# Edits to a minibinder against bacterial tRNA-specific adenosine deaminase

Target, bacterial tRNA-specific adenosine deaminase: MNYIEKDIYFMQFALKEAQKAAMLGEIPVGALMVADSKIIARGYNQTEMLQDPTAHAEIIALTAASNYFNSKYLTNCTLYVTLEPCIMCSGALYWAQIKRLVFGATDPTRGYRRIIPFPLHPKTAVTDTILAQESHEQLIEFFKKLRNPHPTGYCG

Starting binder: NFSEEDLERLYEIFKRFGMEEDYREPIRLFREAGLDDEDDEKALIYHLQGMIAIAARMRRRRRRQ

A model of the two together, with the target as the first chain:
């Protein structure tokens, strides 16, 4: 598989994690940590479930990967996340010194690139817009359901 | 411009987490990019808070072991 095919492959699994968040009433953001072409950690947004505003998909995946390697630095890891990381998560990624960030949909409201050109570690490589339309459609569908007062409640 | 008082408060937090070396580089990069208005201050603060959030989660896991 070439780079693009690998990125599409792993982003499909991140989208499945995002769907888990959606089914629990969480904003549908999913993440994977990959090392040596193996999925070594997963995460999805859990801010409502844990009552923790830092429990973003990226933070959950980073924490799990750090536990997997027993290491604070993740220099051989790629993070796949369905939505452009926010400024807070970009700080966590910076500290973890990840090798690559791959993200799906852009976030013009809260994305880290809205305000700052590159608040990631200087050696972190970035690839964007992998399955971006699919990620965007998940978010749109989730927020449409929140506006519908009848068939399901909000998560919370 | 960033408040020196806010940066000193953040430095003390980084110091308590043993992250003194990790504190200076993001600030240098933000300043080199010319980011100095009010939105840039918020962005720097949020970025530093992300570093603390992940470090705090890592400490809690190790204490449970």
């Amino acid at each position: 598989m070439n780079y693009i095919e690998k990125d599409i492959y792993f982003m499909q699994f991140a989208l499945k994690e995002a769907q888990k968040a959606a089914m629990l009433g969480e904003i549908p953001v999913g993440a994977l940590m990959v090392a040596d072409s193996k999925i070594i950690a997963r995460g999805y947004n859990q801010t409502e479930m844990l009552q923790d505003p830092t429990a973003h998909a990226e933070i959950i995946a980073l924490t799990a990967a750090s536990n997997y390697f027993n290491s604070k630095y993740l220099t051989n890891c790629t993070l796949y996340v369905t939505l452009e990381p926010c400024i807070m998560c970009s700080g966590a990624l910076y500290w973890a010194q990840i090798k690559r960030l791959v993200f799906g949909a852009t976030d013009p409201t809260r994305g880290y690139r809205r305000i700052i050109p590159f608040p990631l570690h200087p050696k972190t490589a970035v690839t964007d817009t992998i399955l971006a339309q699919e990620s965007h459609e998940q978010l749109i569908e989730f927020f449409k359901k929140l506006r519908n007062p009848h068939p399901t409640g909000y998560c919370g | 411009n960033f408040s020196e008082e806010d940066l000193e408060r953040l430095y003390e937090i980084f110091k308590r987490f043993g992250m003194e070396e990790d504190y200076r580089e993001p600030i240098r990069l933000f300043r080199e990019a010319g980011l100095d208005d009010e939105d840039d201050e918020k962005a720097l603060i949020y970025h530093l808070q992300g570093m603390i959030a992940i470090a705090a989660r890592m400490r809690r896991r190790r204490r449970r072991q």

All structures and binding outcomes described here were predicted by computation, and none was measured.

## Binder helix 3 and the C-terminal tail

The first design changed binder Met58 to Ile and was predicted to bind worse than its parent, the starting sequence. Methionine had rested against target Ser66, Lys72 and Trp95, whereas the isoleucine design could not be placed reliably. A side chain branching close to the backbone may have fitted less well than a flexible one.

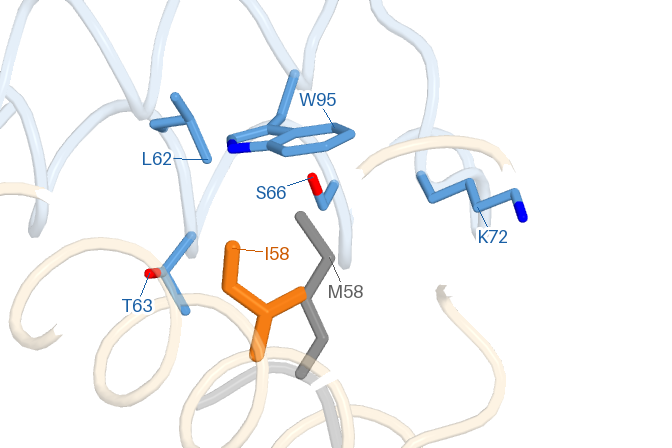
Met58 to Ile near target Ser66, Lys72 and Trp95, with the old side chain in gray, the new one in orange and target residues in blue. The close-ups each come from a single predicted structure, whose polar contacts are dashed; the text counts only contacts that most of the models share.

With binder Met58 changed to Gln, the complex was predicted to be far more stable, and this design became the parent. Glutamine stayed against target Ser66 and Lys72 and added hydrogen bonds to Ser66, Trp95 and the Lys72 backbone. Its amide apparently satisfied polar groups at a similar reach to methionine. Binder Phe30 and His47 also gained contact with target Ile87, and binder Ala33 with target Ile116, while binder Leu35 left target Pro117.

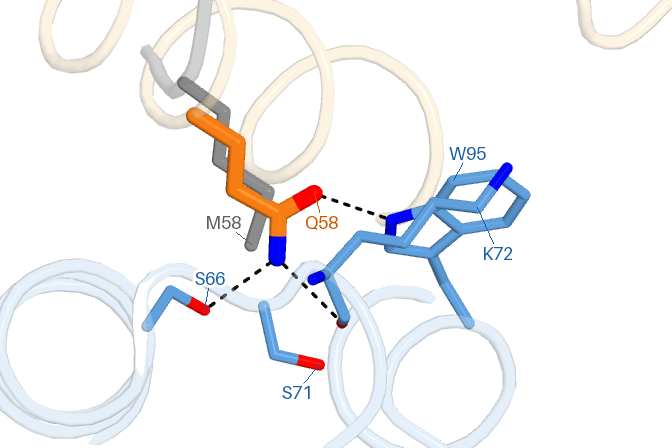
Met58 to Gln, with target Ser66, Lys72 and Trp95.

Binder His47 to Asp appeared strongly unfavorable to predicted binding. Histidine had lain against target Ile87, Ser90, Gly91 and Tyr94 and hydrogen-bonded to the Pro119 backbone. Aspartate left the binding mode uncertain, perhaps because a short, charged group could not cover this largely nonpolar surface.

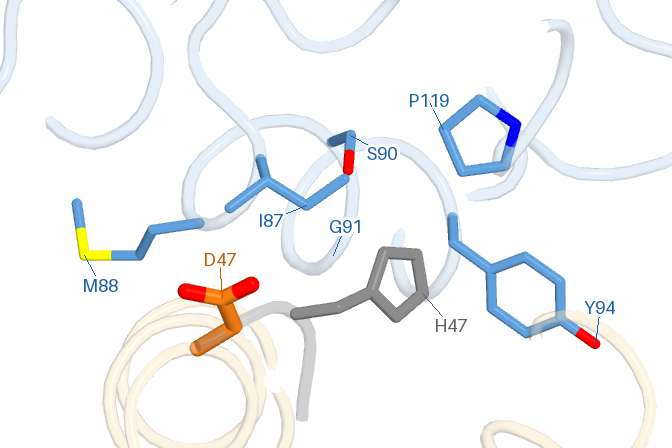
His47 to Asp, overlaid on the parent's pose, with target Ile87, Ser90, Gly91, Tyr94 and Pro119.

Predicted binding decreased for binder Gln65 to His. The terminal glutamine had only grazed target Asn67 and Asn70, and histidine made no lasting contact. Farther away, binder His47 moved from target Ile87 toward Ser90, Gly91 and Pro119, and binder Phe30 and Ala33 lost their target contacts. The local change offered little explanation.

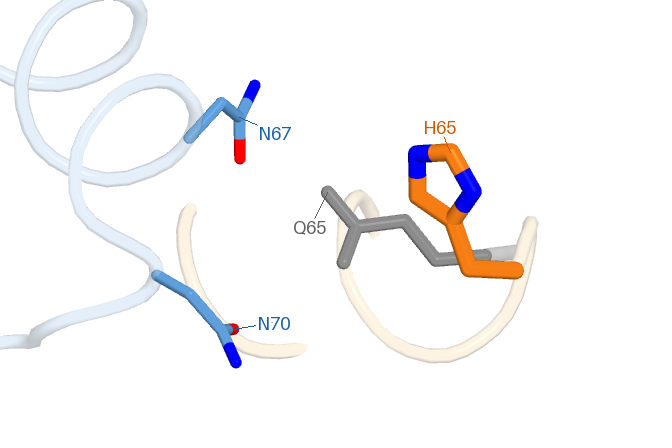
Gln65 to His, with target Asn67 and Asn70.

Binder Arg57 to Tyr gave what was predicted to be a much worse binder. Arginine had formed a salt bridge with target Asp52, hydrogen-bonded to Thr54 and lain along Ile59 and Thr63. Tyrosine could not supply the positive charge, which may explain why no dependable complex emerged.

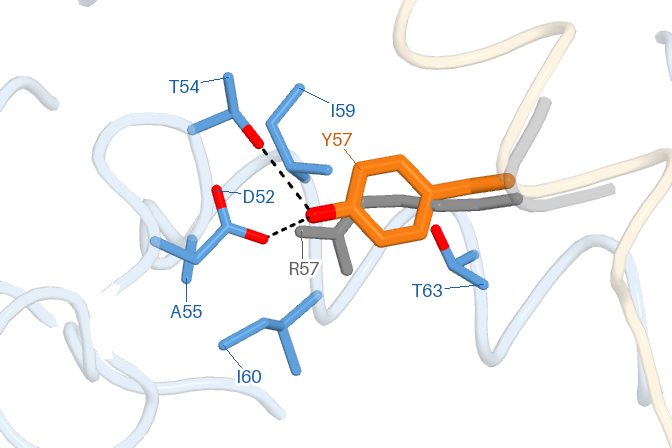
Arg57 to Tyr, with target Asp52, Thr54, Ile59 and Thr63.

Once the binder acquired Ala55 to Pro, the modelled complex was less stable. Both residues touched target Trp95, but proline lacks the backbone NH needed within a helix and may have distorted helix 3. Consistent with this, binder His47 traded target Ile87 and Pro119 for a hydrogen bond to Ser90, binder Ala53 moved from target Thr54 to Ile59, and binder Gly50 gained a backbone hydrogen bond with target Ala92.

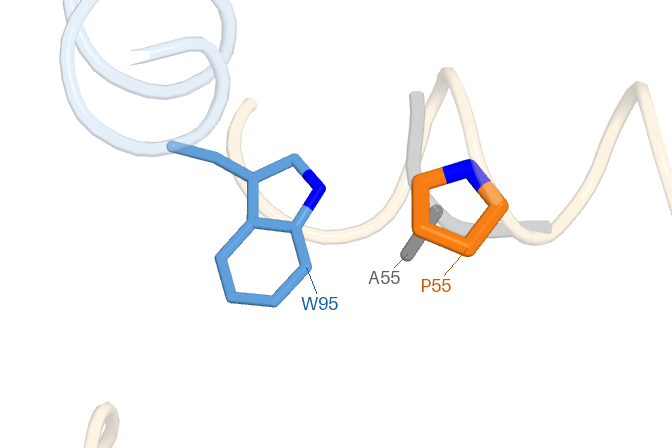
Ala55 to Pro, with target Trp95.

Placed in the parent, binder Arg57 to Val seemed highly detrimental to predicted binding. Short, neutral valine could not reproduce the bonds to target Asp52 and Thr54, and the design had no well-defined position on the target. Together with tyrosine, it suggested a need for both reach and charge.

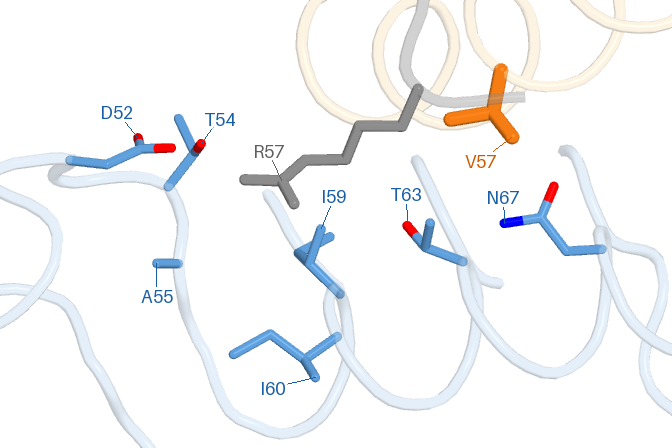
Arg57 to Val, with target Asp52, Thr54, Ile59 and Thr63.

## Binder helix 2 and the face of helix 3

The computed effect of binder Glu25 to Thr was a decrease in binding. Either residue merely brushed target Tyr94, so the local contacts did not account for the result. Binder His47, Phe30 and Ala33 shifted as they had with Gln65 to His.

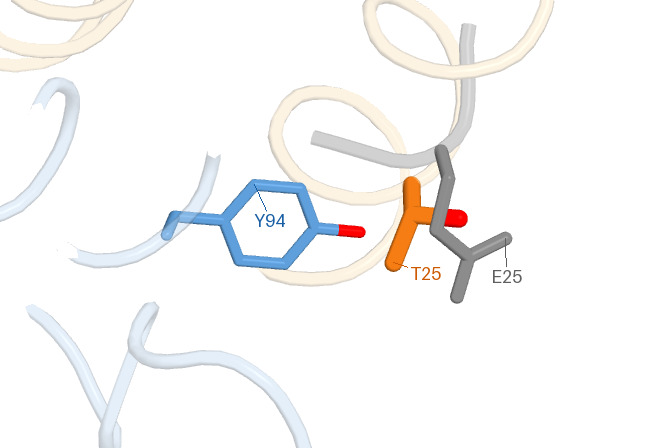
Glu25 to Thr, with target Tyr94.

Binder Ile54 to Tyr was predicted to make a far poorer binder. Isoleucine had nestled among target Leu62, Thr63, Ala92 and Trp95. The tyrosine design found no convincing fit, and its ring was probably too large for this pocket.

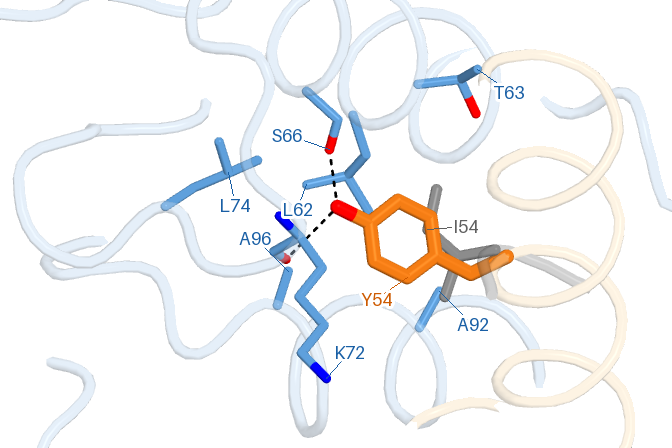
Ile54 to Tyr, with target Leu62, Thr63 and Ala92.

With binder His47 changed to Thr, the complex was expected to be much less stable. The placement supported by histidine's contacts around target Gly91 and Tyr94 became uncertain. Because threonine is neutral, charge alone was unlikely to explain the losses at this position; both threonine and aspartate lacked a broad ring.

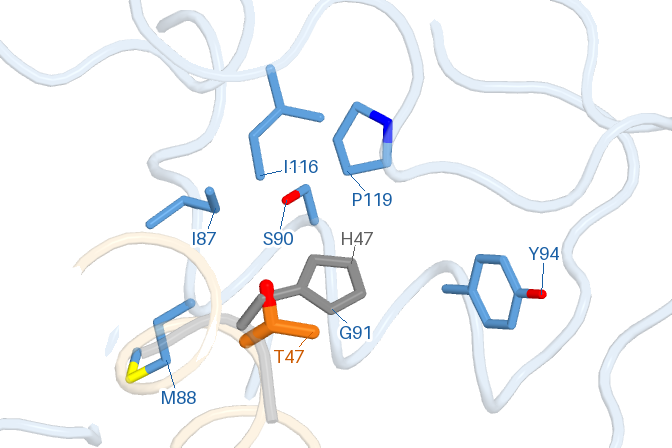
His47 to Thr, with target Ile87, Ser90, Gly91 and Tyr94.

Binder Gln58 to Leu appeared very unfavorable to modelled binding. Leucine could not form glutamine's hydrogen bonds to target Ser66, Trp95 and the Lys72 backbone, and the binding mode was unresolved. As with isoleucine, a branched hydrocarbon seemed ill suited to this partly polar site.

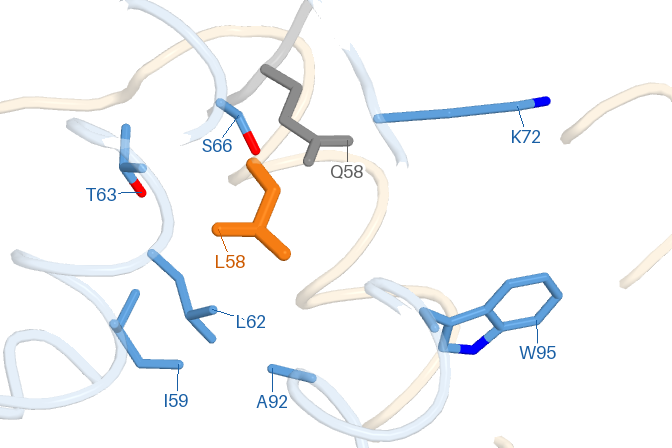
Gln58 to Leu, with target Ser66, Lys72 and Trp95.

Predicted binding fell sharply for binder Ala33 to Gly. Alanine had touched target Ile116, while glycine held no consistent contact. Binder Phe30 and His47 also lost target Ile87, although binder Ala43 gained it. Removing the methyl group may have both reduced packing and loosened helix 2.

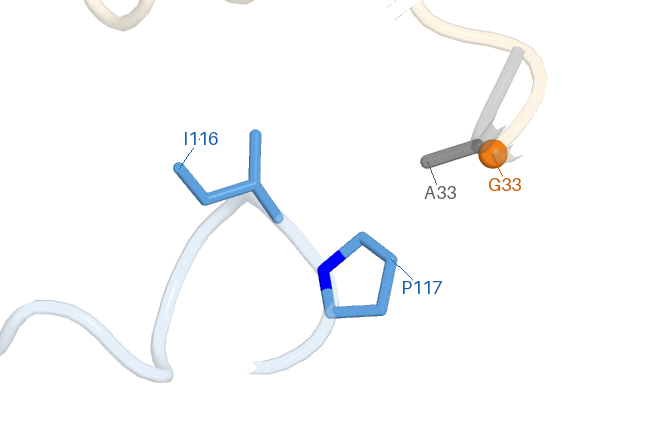
Ala33 to Gly, with target Ile116 and Pro117.

Binder Ile54 to Thr yielded a much weaker predicted binder. Threonine retained target Ala92 and Trp95 but lost Leu62 and Thr63. Smaller and more polar, it probably underfilled the pocket that tyrosine had seemed to overfill.

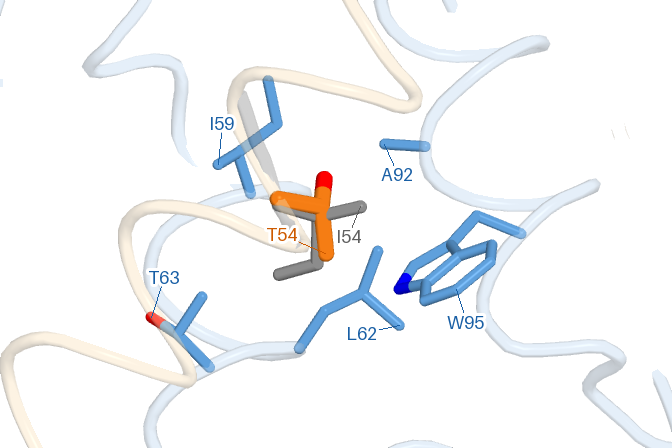
Ile54 to Thr, with target Leu62, Thr63, Ala92 and Trp95.

When the binder took on Arg62 to Glu, the computed complex was less stable. Arginine's marginal contact with target Asn70 disappeared, and binder His47 lost target Ile87. Reversing the charge may have mattered, but these small contact changes did not establish a cause.

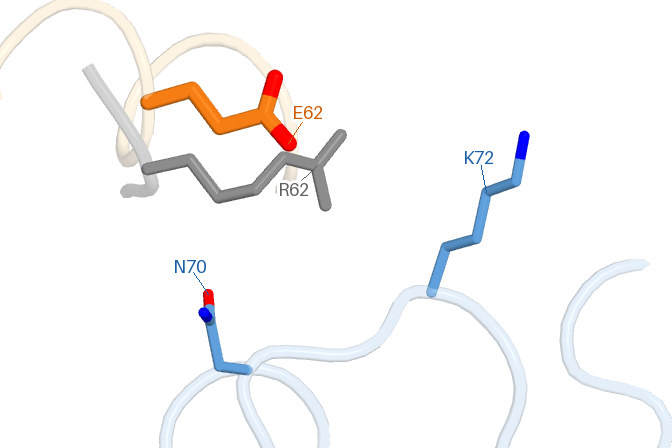
Arg62 to Glu, with target Asn70 and Lys72.

## The target surface around Tyr94 and Ile116

Binder His47 to Phe seemed favorable to predicted binding, and this design became the parent. Phenylalanine kept target Ser90, Gly91 and Tyr94 and reached Ile116, giving up Ile87 and the hydrogen bond to Pro119. A larger, nonpolar ring apparently mattered more than that bond. Helix 2 also adjusted: binder Leu29 met target Phe118, binder Ala33 exchanged target Ile116 for Pro117 and Phe118, and binder Phe30 left target Ile87.

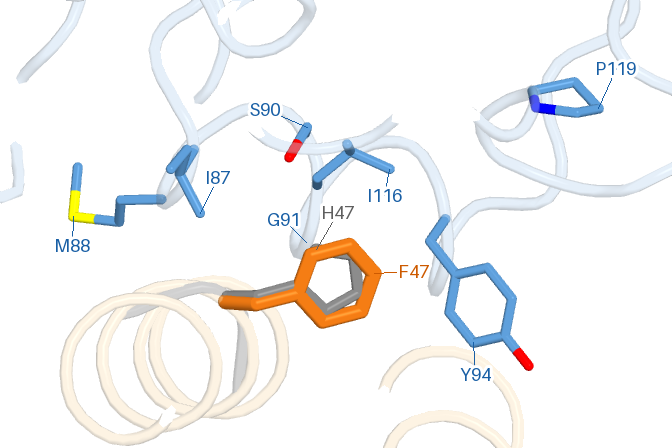
His47 to Phe, with target Ser90, Gly91, Tyr94, Ile116 and Pro119.

The predicted change for binder Phe30 to Leu was a large decrease in binding. Phenylalanine had leaned on target Ile116 and Phe118, whereas leucine, probably too short, engaged neither steadily. Binder Phe47 also slid from target Ile116 to Pro119, binder Leu29 lost target Phe118, and binder Met51 lost target Tyr94, suggesting that the ring had supported the surrounding packing.

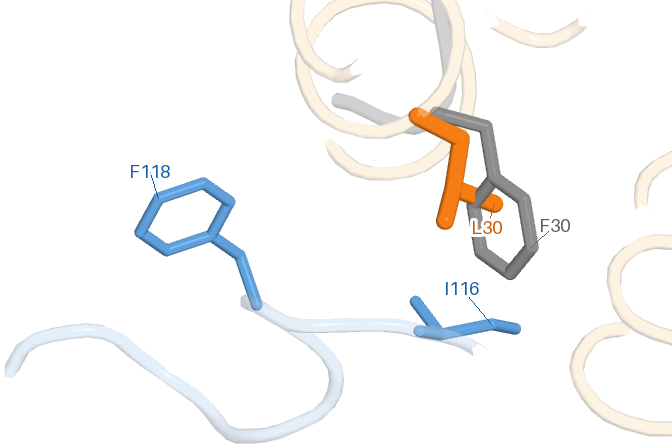
Phe30 to Leu, with target Ile116 and Phe118.

Binder Phe47 to Leu was expected to give a far worse binder. Without the ring spanning target Ser90, Gly91, Tyr94 and Ile116, the design could not be positioned with any certainty. Hydrophobicity alone therefore seemed insufficient, since only the flat aromatic side chains had been tolerated here.

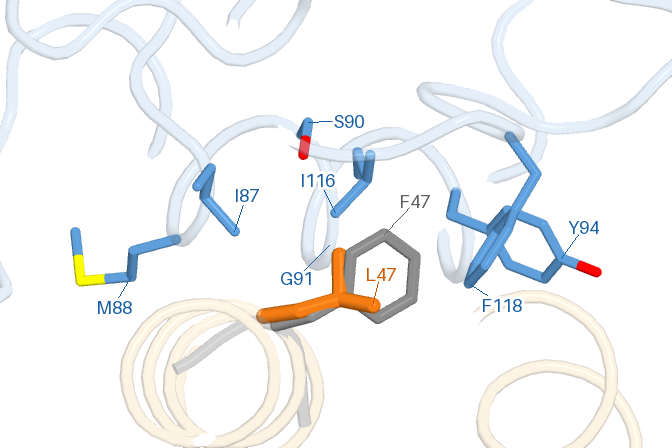
Phe47 to Leu, with target Ser90, Gly91, Tyr94 and Ile116.

With binder Pro26 changed to Val, the complex was predicted to be more stable, and the edit was kept. Both residues lay against target Tyr94, while binder Leu29 lost target Phe118 and binder Ala33 lost target Pro117. These contacts did not explain the gain, although restoring a backbone NH may have steadied helix 2.

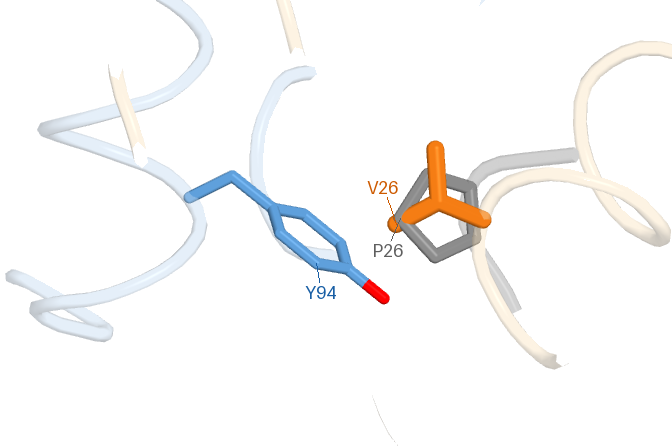
Pro26 to Val, with target Tyr94.

## The interface as a whole

The best design combined Met58 to Gln, His47 to Phe and Pro26 to Val. It had a confidently modelled interface and was predicted to bind far better than the starting sequence.

Final binder: NFSEEDLERLYEIFKRFGMEEDYREVIRLFREAGLDDEDDEKALIYFLQGMIAIAARQRRRRRRQ

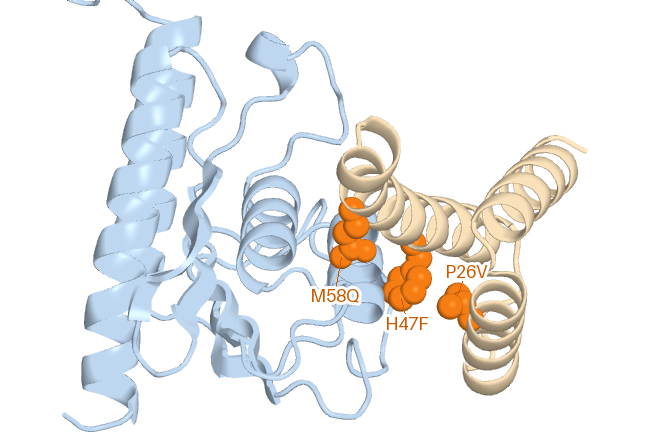
The final complex, with the target in pale blue, the binder in pale orange and side chains differing from the start as orange spheres.

The predictions favored a nonpolar binder face with polar anchors at one end. At binder position 47, an aromatic ring, with Phe preferred to His, covered the target around Gly91 and Tyr94. Binder Phe30 and Ala33 met the target loop bearing Ile116 and Phe118, and Val was preferred to Pro at binder position 26. Binder position 54 called for a medium-sized hydrophobic side chain, Ile, between target Leu62 and Trp95. The anchors were binder Arg57, paired with target Asp52, and binder Gln58, hydrogen-bonded to target Ser66, Lys72 and Trp95. Binder Met19, Asp22 and Met51 also touched target Trp95, and binder Ala43 and Tyr46 touched target Ile87, but these positions were not varied.

The predictions disfavored nonaromatic residues at binder positions 30 and 47, a bulky or small polar residue at 54, loss of the long, positive side chain at 57, and branched hydrocarbons at 58. They also argued against Gly at 33, Pro at 55 and, for less clear reasons, the peripheral edits at 25, 62 and 65.